# Nanobody mutations against a bacterial phosphopantetheine-binding protein

Target, a bacterial phosphopantetheine-binding protein: RRALPAPDSDAYVSREYEAPQGEVEQLLAQLWAELLRVDQVGRHDNFFELGGHSLLAVTLIERMRQAGLSADVRVLFSQPTLAALGAAIGSGREVDVPVNRIVP

Starting nanobody, numbered sequentially along the chain: QVQLQESGGGLVQAGGSLRLSCAASGSLDNLLMLGWYRQAPGKEREQVAGIFYTGTTRYADSVKGRFTISRDNDTVYLQMNSLKPEDTAVYYCAALLLPPGSTTDVKLYWGQGTQVTVSS

Here is the predicted structure of the unmutated complex.
Amino acid sequence: RRALPAPDSDAYVSREYEAPQGEVEQLLAQLWAELLRVDQVGRHDNFFELGGHSLLAVTLIERMRQAGLSADVRVLFSQPTLAALGAAIGSGREVDVPVNRIVP
Amino acid sequence: QVQLQESGGGLVQAGGSLRLSCAASGSLDNLLMLGWYRQAPGKEREQVAGIFYTGTTRYADSVKGRFTISRDNDTVYLQMNSLKPEDTAVYYCAALLLPPGSTTDVKLYWGQGTQVTVSS
Repeated sequence: RRALPAPDSDAYVSREYEAPQGEVEQLLAQLWAELLRVDQVGRHDNFFELGGHSLLAVTLIERMRQAGLSADVRVLFSQPTLAALGAAIGSGREVDVPVNRIVP
Repeated sequence: QVQLQESGGGLVQAGGSLRLSCAASGSLDNLLMLGWYRQAPGKEREQVAGIFYTGTTRYADSVKGRFTISRDNDTVYLQMNSLKPEDTAVYYCAALLLPPGSTTDVKLYWGQGTQVTVSS
């Protein structure tokens, strides 16, 4: 048996996989998994390498607002990892704890 | 507020080339991405190529190596080489911007589209 990821599951992702750390990254990972149609998202995964594109980025941003996750969205285009986006949210997290955060 | 105007579409034989242009009028301050999308009859609109405000480019696998996106000021180009009949579609320019004073309220603008038809 090789250690190389051969299956079409998350074996390839497991090469760099580290689980989301903390509440913000866990929420982001859930959103990414739903939008990108993947089973699992690690903290070092890149949104655009997992199949993201600009229309999905718009949807992601709206879903983040609905979940009370707010960050400068430029981070998604400059440092598109789950951890980097989570850090950008974490620095201002208290801003958008939602009651009904459909509209910011 | 931004308006996008595509040009350069047309009919071309397979193996040929076309260059699409998209001129943006209005402010591109706080641009996140400029890109090209296409929609063939009976199919959903798909991203063909994009260029981020950082300069990073991305391409759909189906066009990688054949298409090149580039930007010169307020104009974005799509050089399309080695065209195939399956590249036949309406091509749309798109711009994603972040309005001044916002970090989250993105605005997406579309051009009117230009038809590209590749005959065999």

All structures and outcomes here are computed predictions, untested by experiment.

## 1. Candidate L96A

With L96A in CDR3, is binding tightened or loosened relative to the reference (the best design so far, initially the starting nanobody)?

Result: Loosened, the prediction suggests. Leu96 packs against the target's helical residues Val58 and Phe77, whereas alanine makes no lasting contact. Other binder contacts rearrange, but apparently cannot replace that hydrophobic packing.

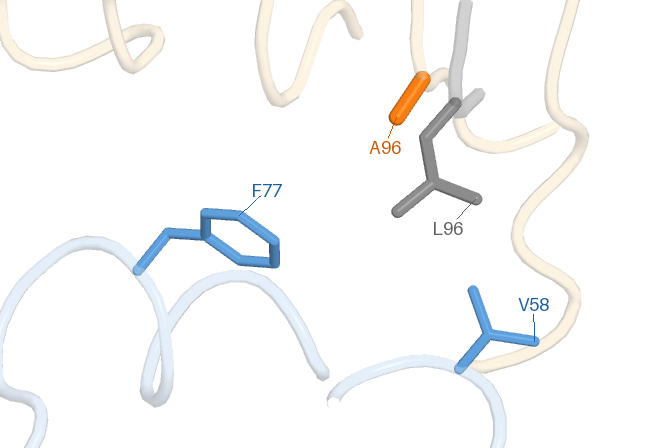
L96A near target Val58 and Phe77, with the old side chain gray, the new one orange and target residues blue. These views use one predicted model apiece and draw its polar contacts as dashes; the text follows the consensus of the predictions, so the two can differ.

## 2. Candidate T104R

How would binding shift if the binder took on T104R in CDR3?

Result: It is predicted to weaken. Thr104 only grazes the target's Ile61, Arg65, Ser70, Ala71 and Val73. Arginine packs against Ser70, but may be too bulky here or bring positive charge too near Arg65.

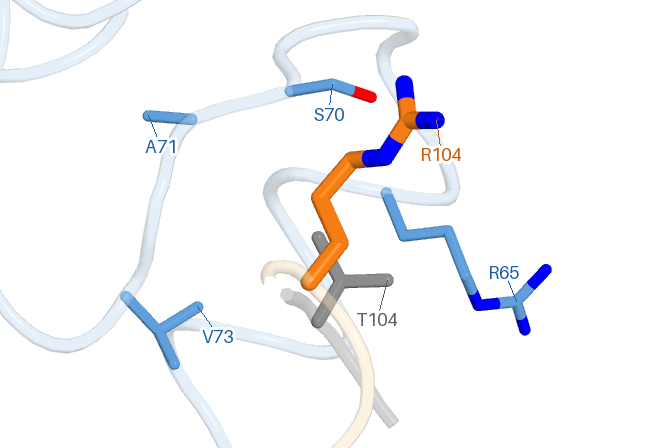
T104R with target Arg65, Ser70, Ala71 and Val73.

## 3. Candidate M33D

Is M33D, in CDR1, deleterious to binding?

Result: No; it is predicted to be advantageous. Met33 merely brushes the target's Ser54 and Phe77, while aspartate hydrogen-bonds to Ser54. The binder's Leu96 now also reaches Ser54, although its Tyr53 loses a hydrogen bond and its Trp110 leaves target Leu55. The shorter side chain may let the surfaces fit together better. M33D joins the reference.

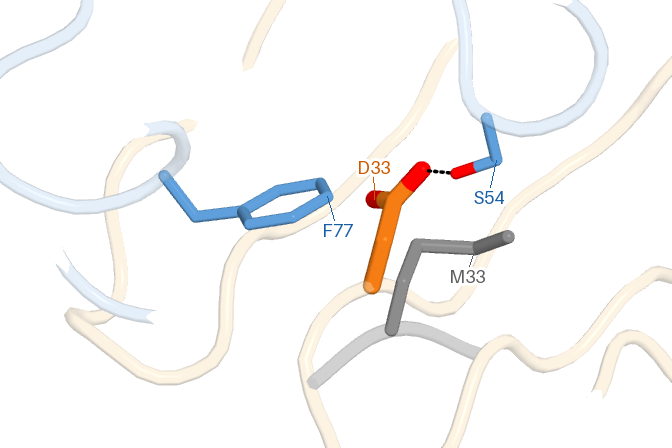
M33D with target Ser54 and Phe77.

## 4. Candidate L96R

Would the L96R variant bind better or worse than the reference?

Result: Far worse, according to the prediction. Leu96 rests against the target's Ser54 and Phe77. With arginine, no reliable binding arrangement emerges, so its contacts are unknown. A long, charged side chain is probably hard to bury in leucine's place.

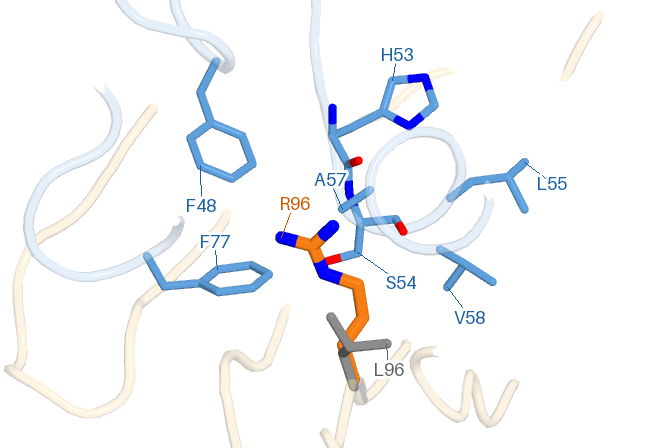
L96R laid onto the earlier design's pose, among target Phe48, Ser54, Leu55, Val58 and Phe77.

## 5. Candidate R58M

With R58M in CDR2, is binding tightened or loosened?

Result: Seemingly neither, as modelled. Arg58 lies against the target's Phe48, while methionine lies against His53, and the binder's Gln47 and Tyr53 gain hydrogen bonds to the target backbone. A flexible, uncharged side chain appears to serve equally well. The reference keeps Arg58.

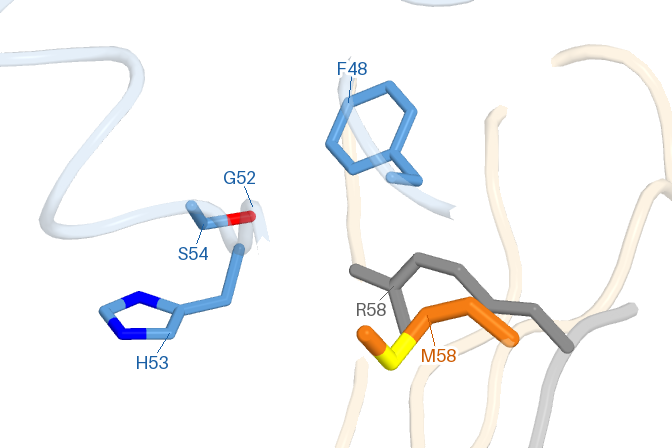
R58M with target Phe48, Gly52, His53 and Ser54.

## 6. Candidate D33A

How would binding shift if the binder took on D33A?

Result: It is not expected to shift. Alanine gives up the hydrogen bond to target Ser54 and packs against Phe77. That bond therefore looks dispensable, and the benefit of replacing methionine probably comes from smaller size. Asp33 stays.

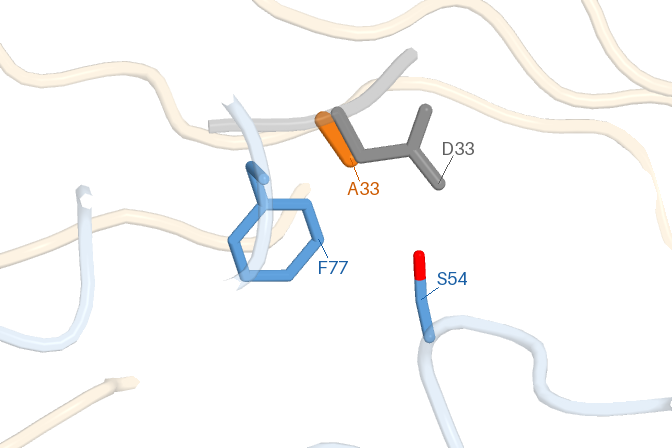
D33A with target Ser54 and Phe77.

## 7. Candidate Y53F

Is Y53F, in CDR2, deleterious to binding?

Result: No; the prediction finds it advantageous. Both rings pack against the target's Arg74 and Phe77, so the contacts do not explain the gain. Possibly tyrosine's hydroxyl is costly to shield from water here. Y53F is carried forward alongside M33D.

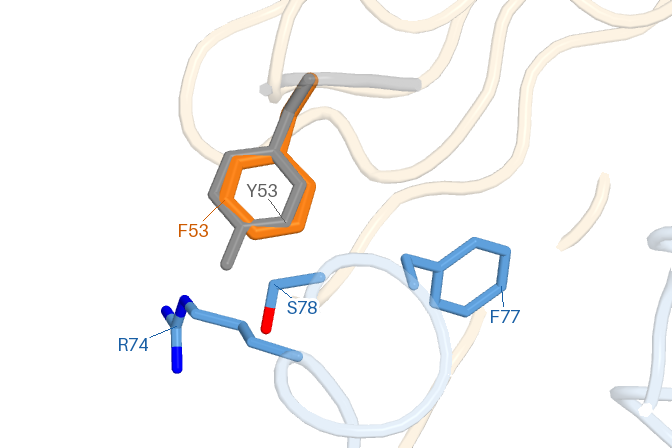
Y53F with target Arg74, Phe77 and Ser78.

## 8. Candidate D33M

Would the D33M variant bind better or worse than the reference?

Result: Its predicted binding is far worse. Asp33 hydrogen-bonds to target Ser54 and now also packs against Phe77, whereas methionine scarcely meets either. The binder's Trp110 regains target Leu55, but its Gln47, Leu96 and Leu108 lose contact with His53, Ser54 and Val58, respectively. The longer side chain plausibly disturbs the surrounding fit.

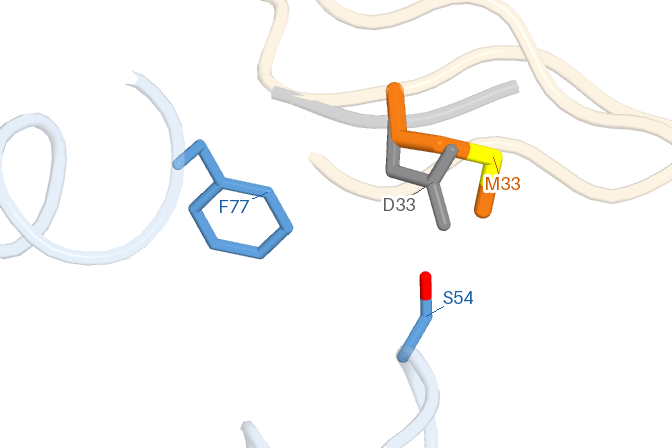
D33M with target Ser54 and Phe77.

## 9. Candidate T54I

With T54I in CDR2, is binding tightened or loosened?

Result: Loosened, by the look of the prediction. Threonine and isoleucine both touch the target's Ser78, but the neighbouring binder residue Phe53 loses its packing against Arg74. A larger, nonpolar side chain may suit this polar spot poorly and nudge the loop.

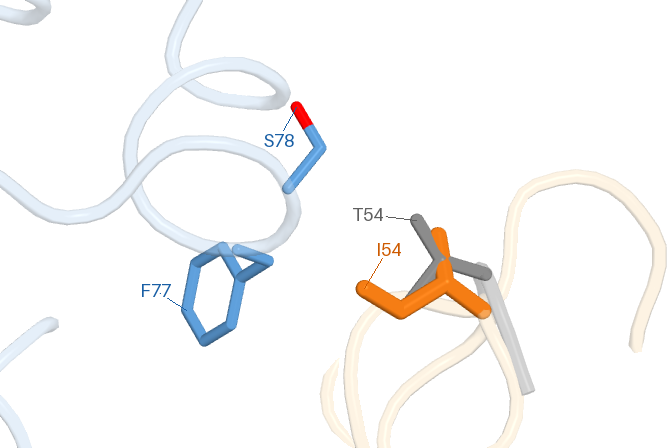
T54I with target Phe77 and Ser78.

## 10. Candidate R58H

How would binding shift if the binder took on R58H?

Result: It is expected to weaken. In this reference, Arg58 both packs against target Phe48 and hydrogen-bonds to its backbone. Histidine holds no stable contact, perhaps because its short, rigid side chain cannot adapt to the surface. Elsewhere the binder gains contacts with Ser54 and Ser78 but loses one with Val58.

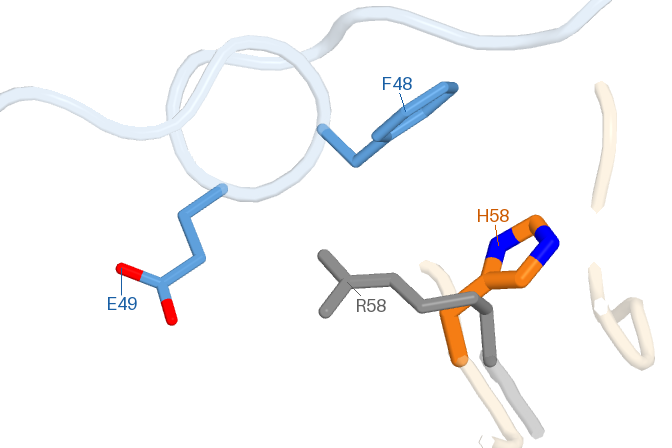
R58H with target Phe48 and Glu49.

## 11. Candidate R58L

Is R58L deleterious to binding?

Result: No, it is predicted to be neutral. Leucine keeps the packing against target Phe48 without the backbone hydrogen bond, and the binder's Leu108 lets go of Leu55. As with methionine, neither arginine's charge nor its hydrogen bond seems essential. The reference is unchanged.

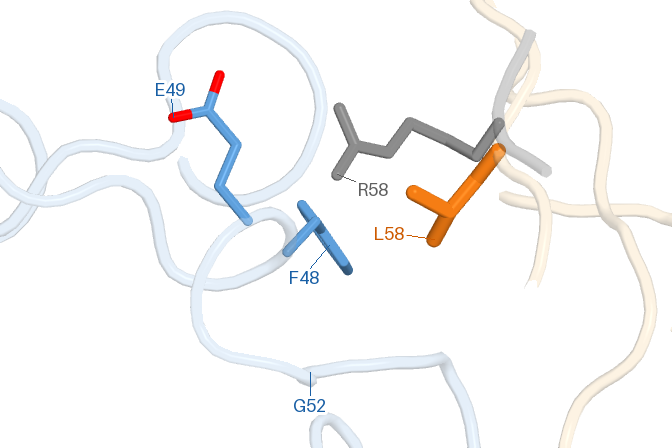
R58L with target Phe48, Glu49 and Gly52.

## 12. Candidate R58Y

Would the R58Y variant bind better or worse than the reference?

Result: Worse, as computed. Tyrosine trades both contacts with target Phe48 for packing against His53 and a hydrogen bond to Ser54. Methionine makes a similar move without penalty, so leaving Phe48 is not a sufficient explanation. A rigid ring may simply fit poorly here.

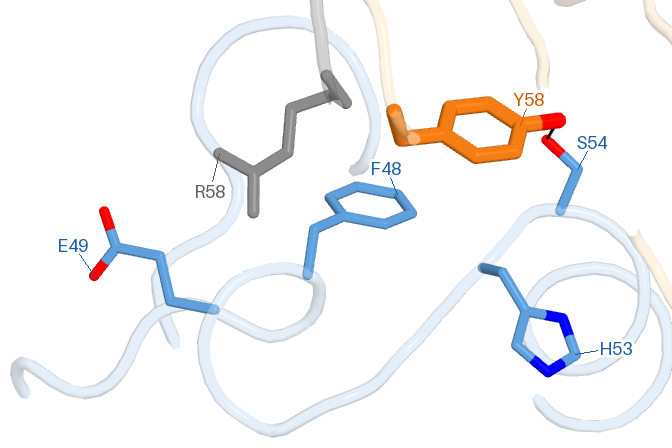
R58Y with target Phe48, Glu49, His53 and Ser54.

## 13. Candidate F52L

With F52L in CDR2, is binding tightened or loosened?

Result: Tightened, the prediction suggests. Phe52 touches the target's Phe48 and Phe77, while leucine touches only Phe48. The binder's Phe53 takes over contact with Ser78 from Thr54, and Arg58 loses its hydrogen bond to the Phe48 backbone. These contacts offer no clear reason for the gain, though a smaller hydrophobic side chain may ease crowding. F52L joins M33D and Y53F in the reference.

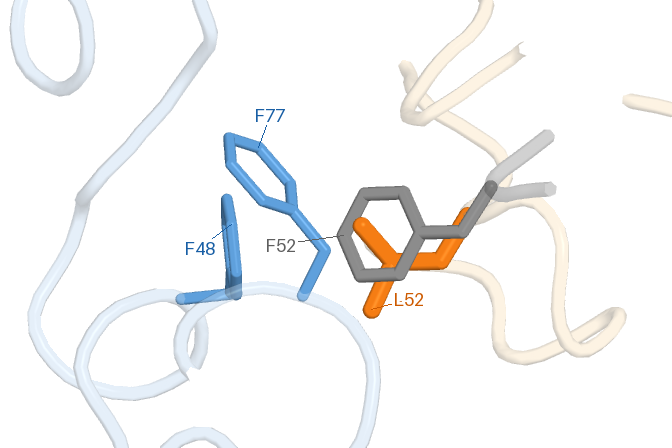
F52L with target Phe48 and Phe77.

## 14. Candidate L52I

How would binding shift if the binder took on L52I?

Result: It is predicted to weaken. Isoleucine packs against target Phe77 instead of Phe48, and the binder's Thr104 loses contact with Val73. Since the two side chains are isomers, shape probably matters: branching next to the backbone may steer isoleucine away from Phe48.

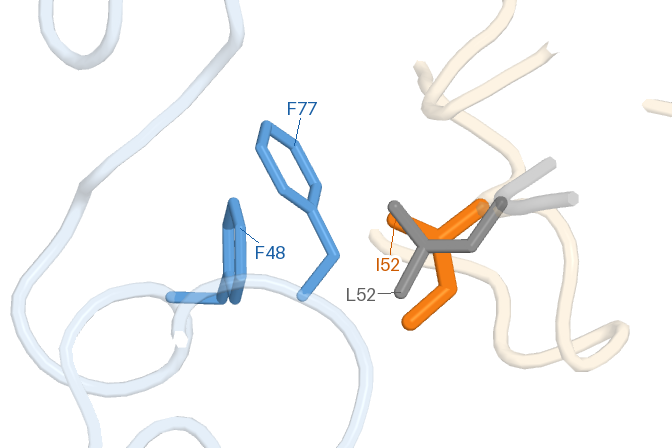
L52I with target Phe48 and Phe77.

## 15. Candidate L96T

Is L96T deleterious to binding?

Result: Yes, it is predicted to be strongly deleterious. Threonine still touches the target's Ser54 and Phe77 and adds a hydrogen bond to Ser54, while the binder's Tyr37 gains packing against Leu55. Those contacts do not account for the drop. Taken with alanine and arginine, it suggests that this site needs leucine's nonpolar bulk.

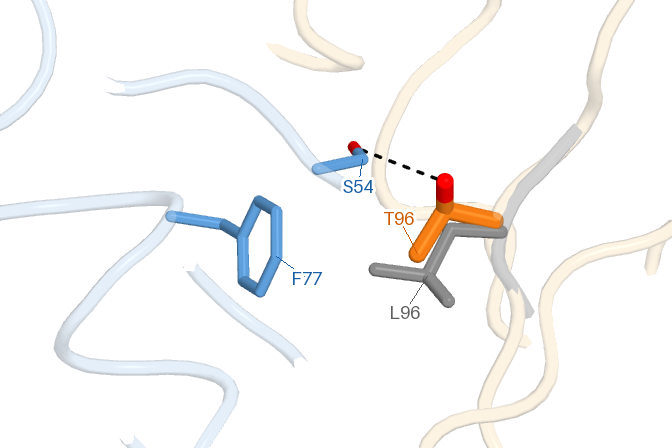
L96T with target Ser54 and Phe77, the old binder laid onto the new pose.

## 16. Candidate R58E

Would the R58E variant bind better or worse than the reference?

Result: Worse, by the prediction. Glutamate packs against target Phe48 just as arginine does. Elsewhere the binder gains contacts with Leu55 and Ser78, but its Asp33 leaves Phe77 and its Thr104 leaves Val73. Since uncharged replacements can be tolerated, repulsion from the target's nearby Glu49 is a plausible cause.

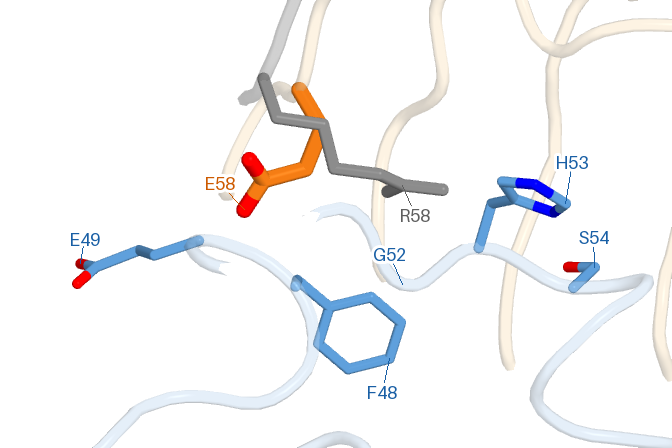
R58E with target Phe48, Glu49, Gly52, His53 and Ser54.

## 17. Candidate D33Y

With D33Y, is binding tightened or loosened?

Result: Greatly loosened, as modelled. Tyrosine packs against target Ser54 but loses aspartate's hydrogen bond and its contact with Phe77. The binder's Tyr37 gains interactions with His53, Ser54 and Leu55, while its Leu96, Thr104 and Leu108 each lose a contact. Like methionine, tyrosine seems too large for this position.

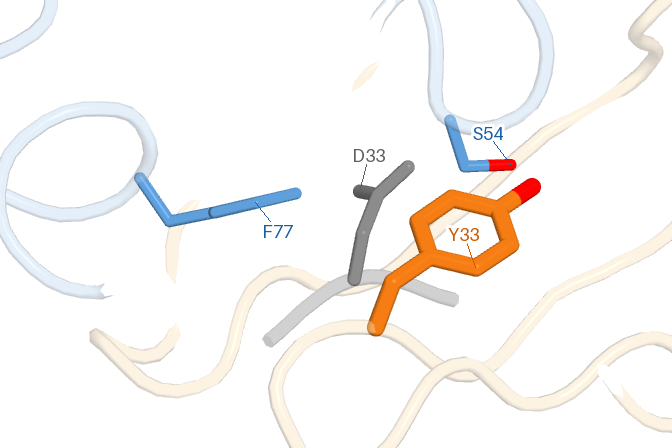
D33Y with target Ser54 and Phe77.

## What the predictions favor for this target

The best design carries M33D, F52L and Y53F, and is predicted to bind far better than the starting nanobody, with a confidently modelled interface.

Final sequence: QVQLQESGGGLVQAGGSLRLSCAASGSLDNLLDLGWYRQAPGKEREQVAGILFTGTTRYADSVKGRFTISRDNDTVYLQMNSLKPEDTAVYYCAALLLPPGSTTDVKLYWGQGTQVTVSS

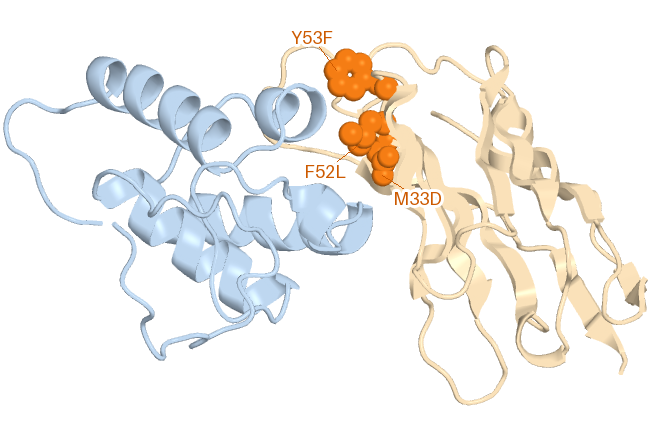
The final complex, with the target pale blue, the binder pale orange and side chains that differ from the start as orange spheres.

The predictions favor hydrophobic packing over a mostly helical surface. Target Phe77 is the hub, touched by the binder's Leu32, Asp33, Phe53 and Leu96, while Leu52 and Arg58 cover target Phe48. In CDR3, Leu98 meets the target's Val73 and Arg74, Val106 meets Ile61, Leu108 meets Leu55, and Thr103 forms a backbone hydrogen bond with Val73. From the framework, Tyr37 hydrogen-bonds to the backbone of target Ser54 and Gln47 packs against His53. These CDR3 and framework residues are untested by mutation.

Among the binder positions tested, the predictions favor a small residue at 33, either aspartate or alanine, and leucine at 96. They prefer leucine to phenylalanine or isoleucine at 52, and phenylalanine to tyrosine at 53. Position 58 accepts arginine, methionine or leucine.

They disfavor bulk at 33, small, polar or charged replacements at 96, and histidine, tyrosine or glutamate at 58. Threonine is preferred to isoleucine at 54 and to arginine at 104. Overall, side-chain size and shape appear to matter more than an added hydrogen bond.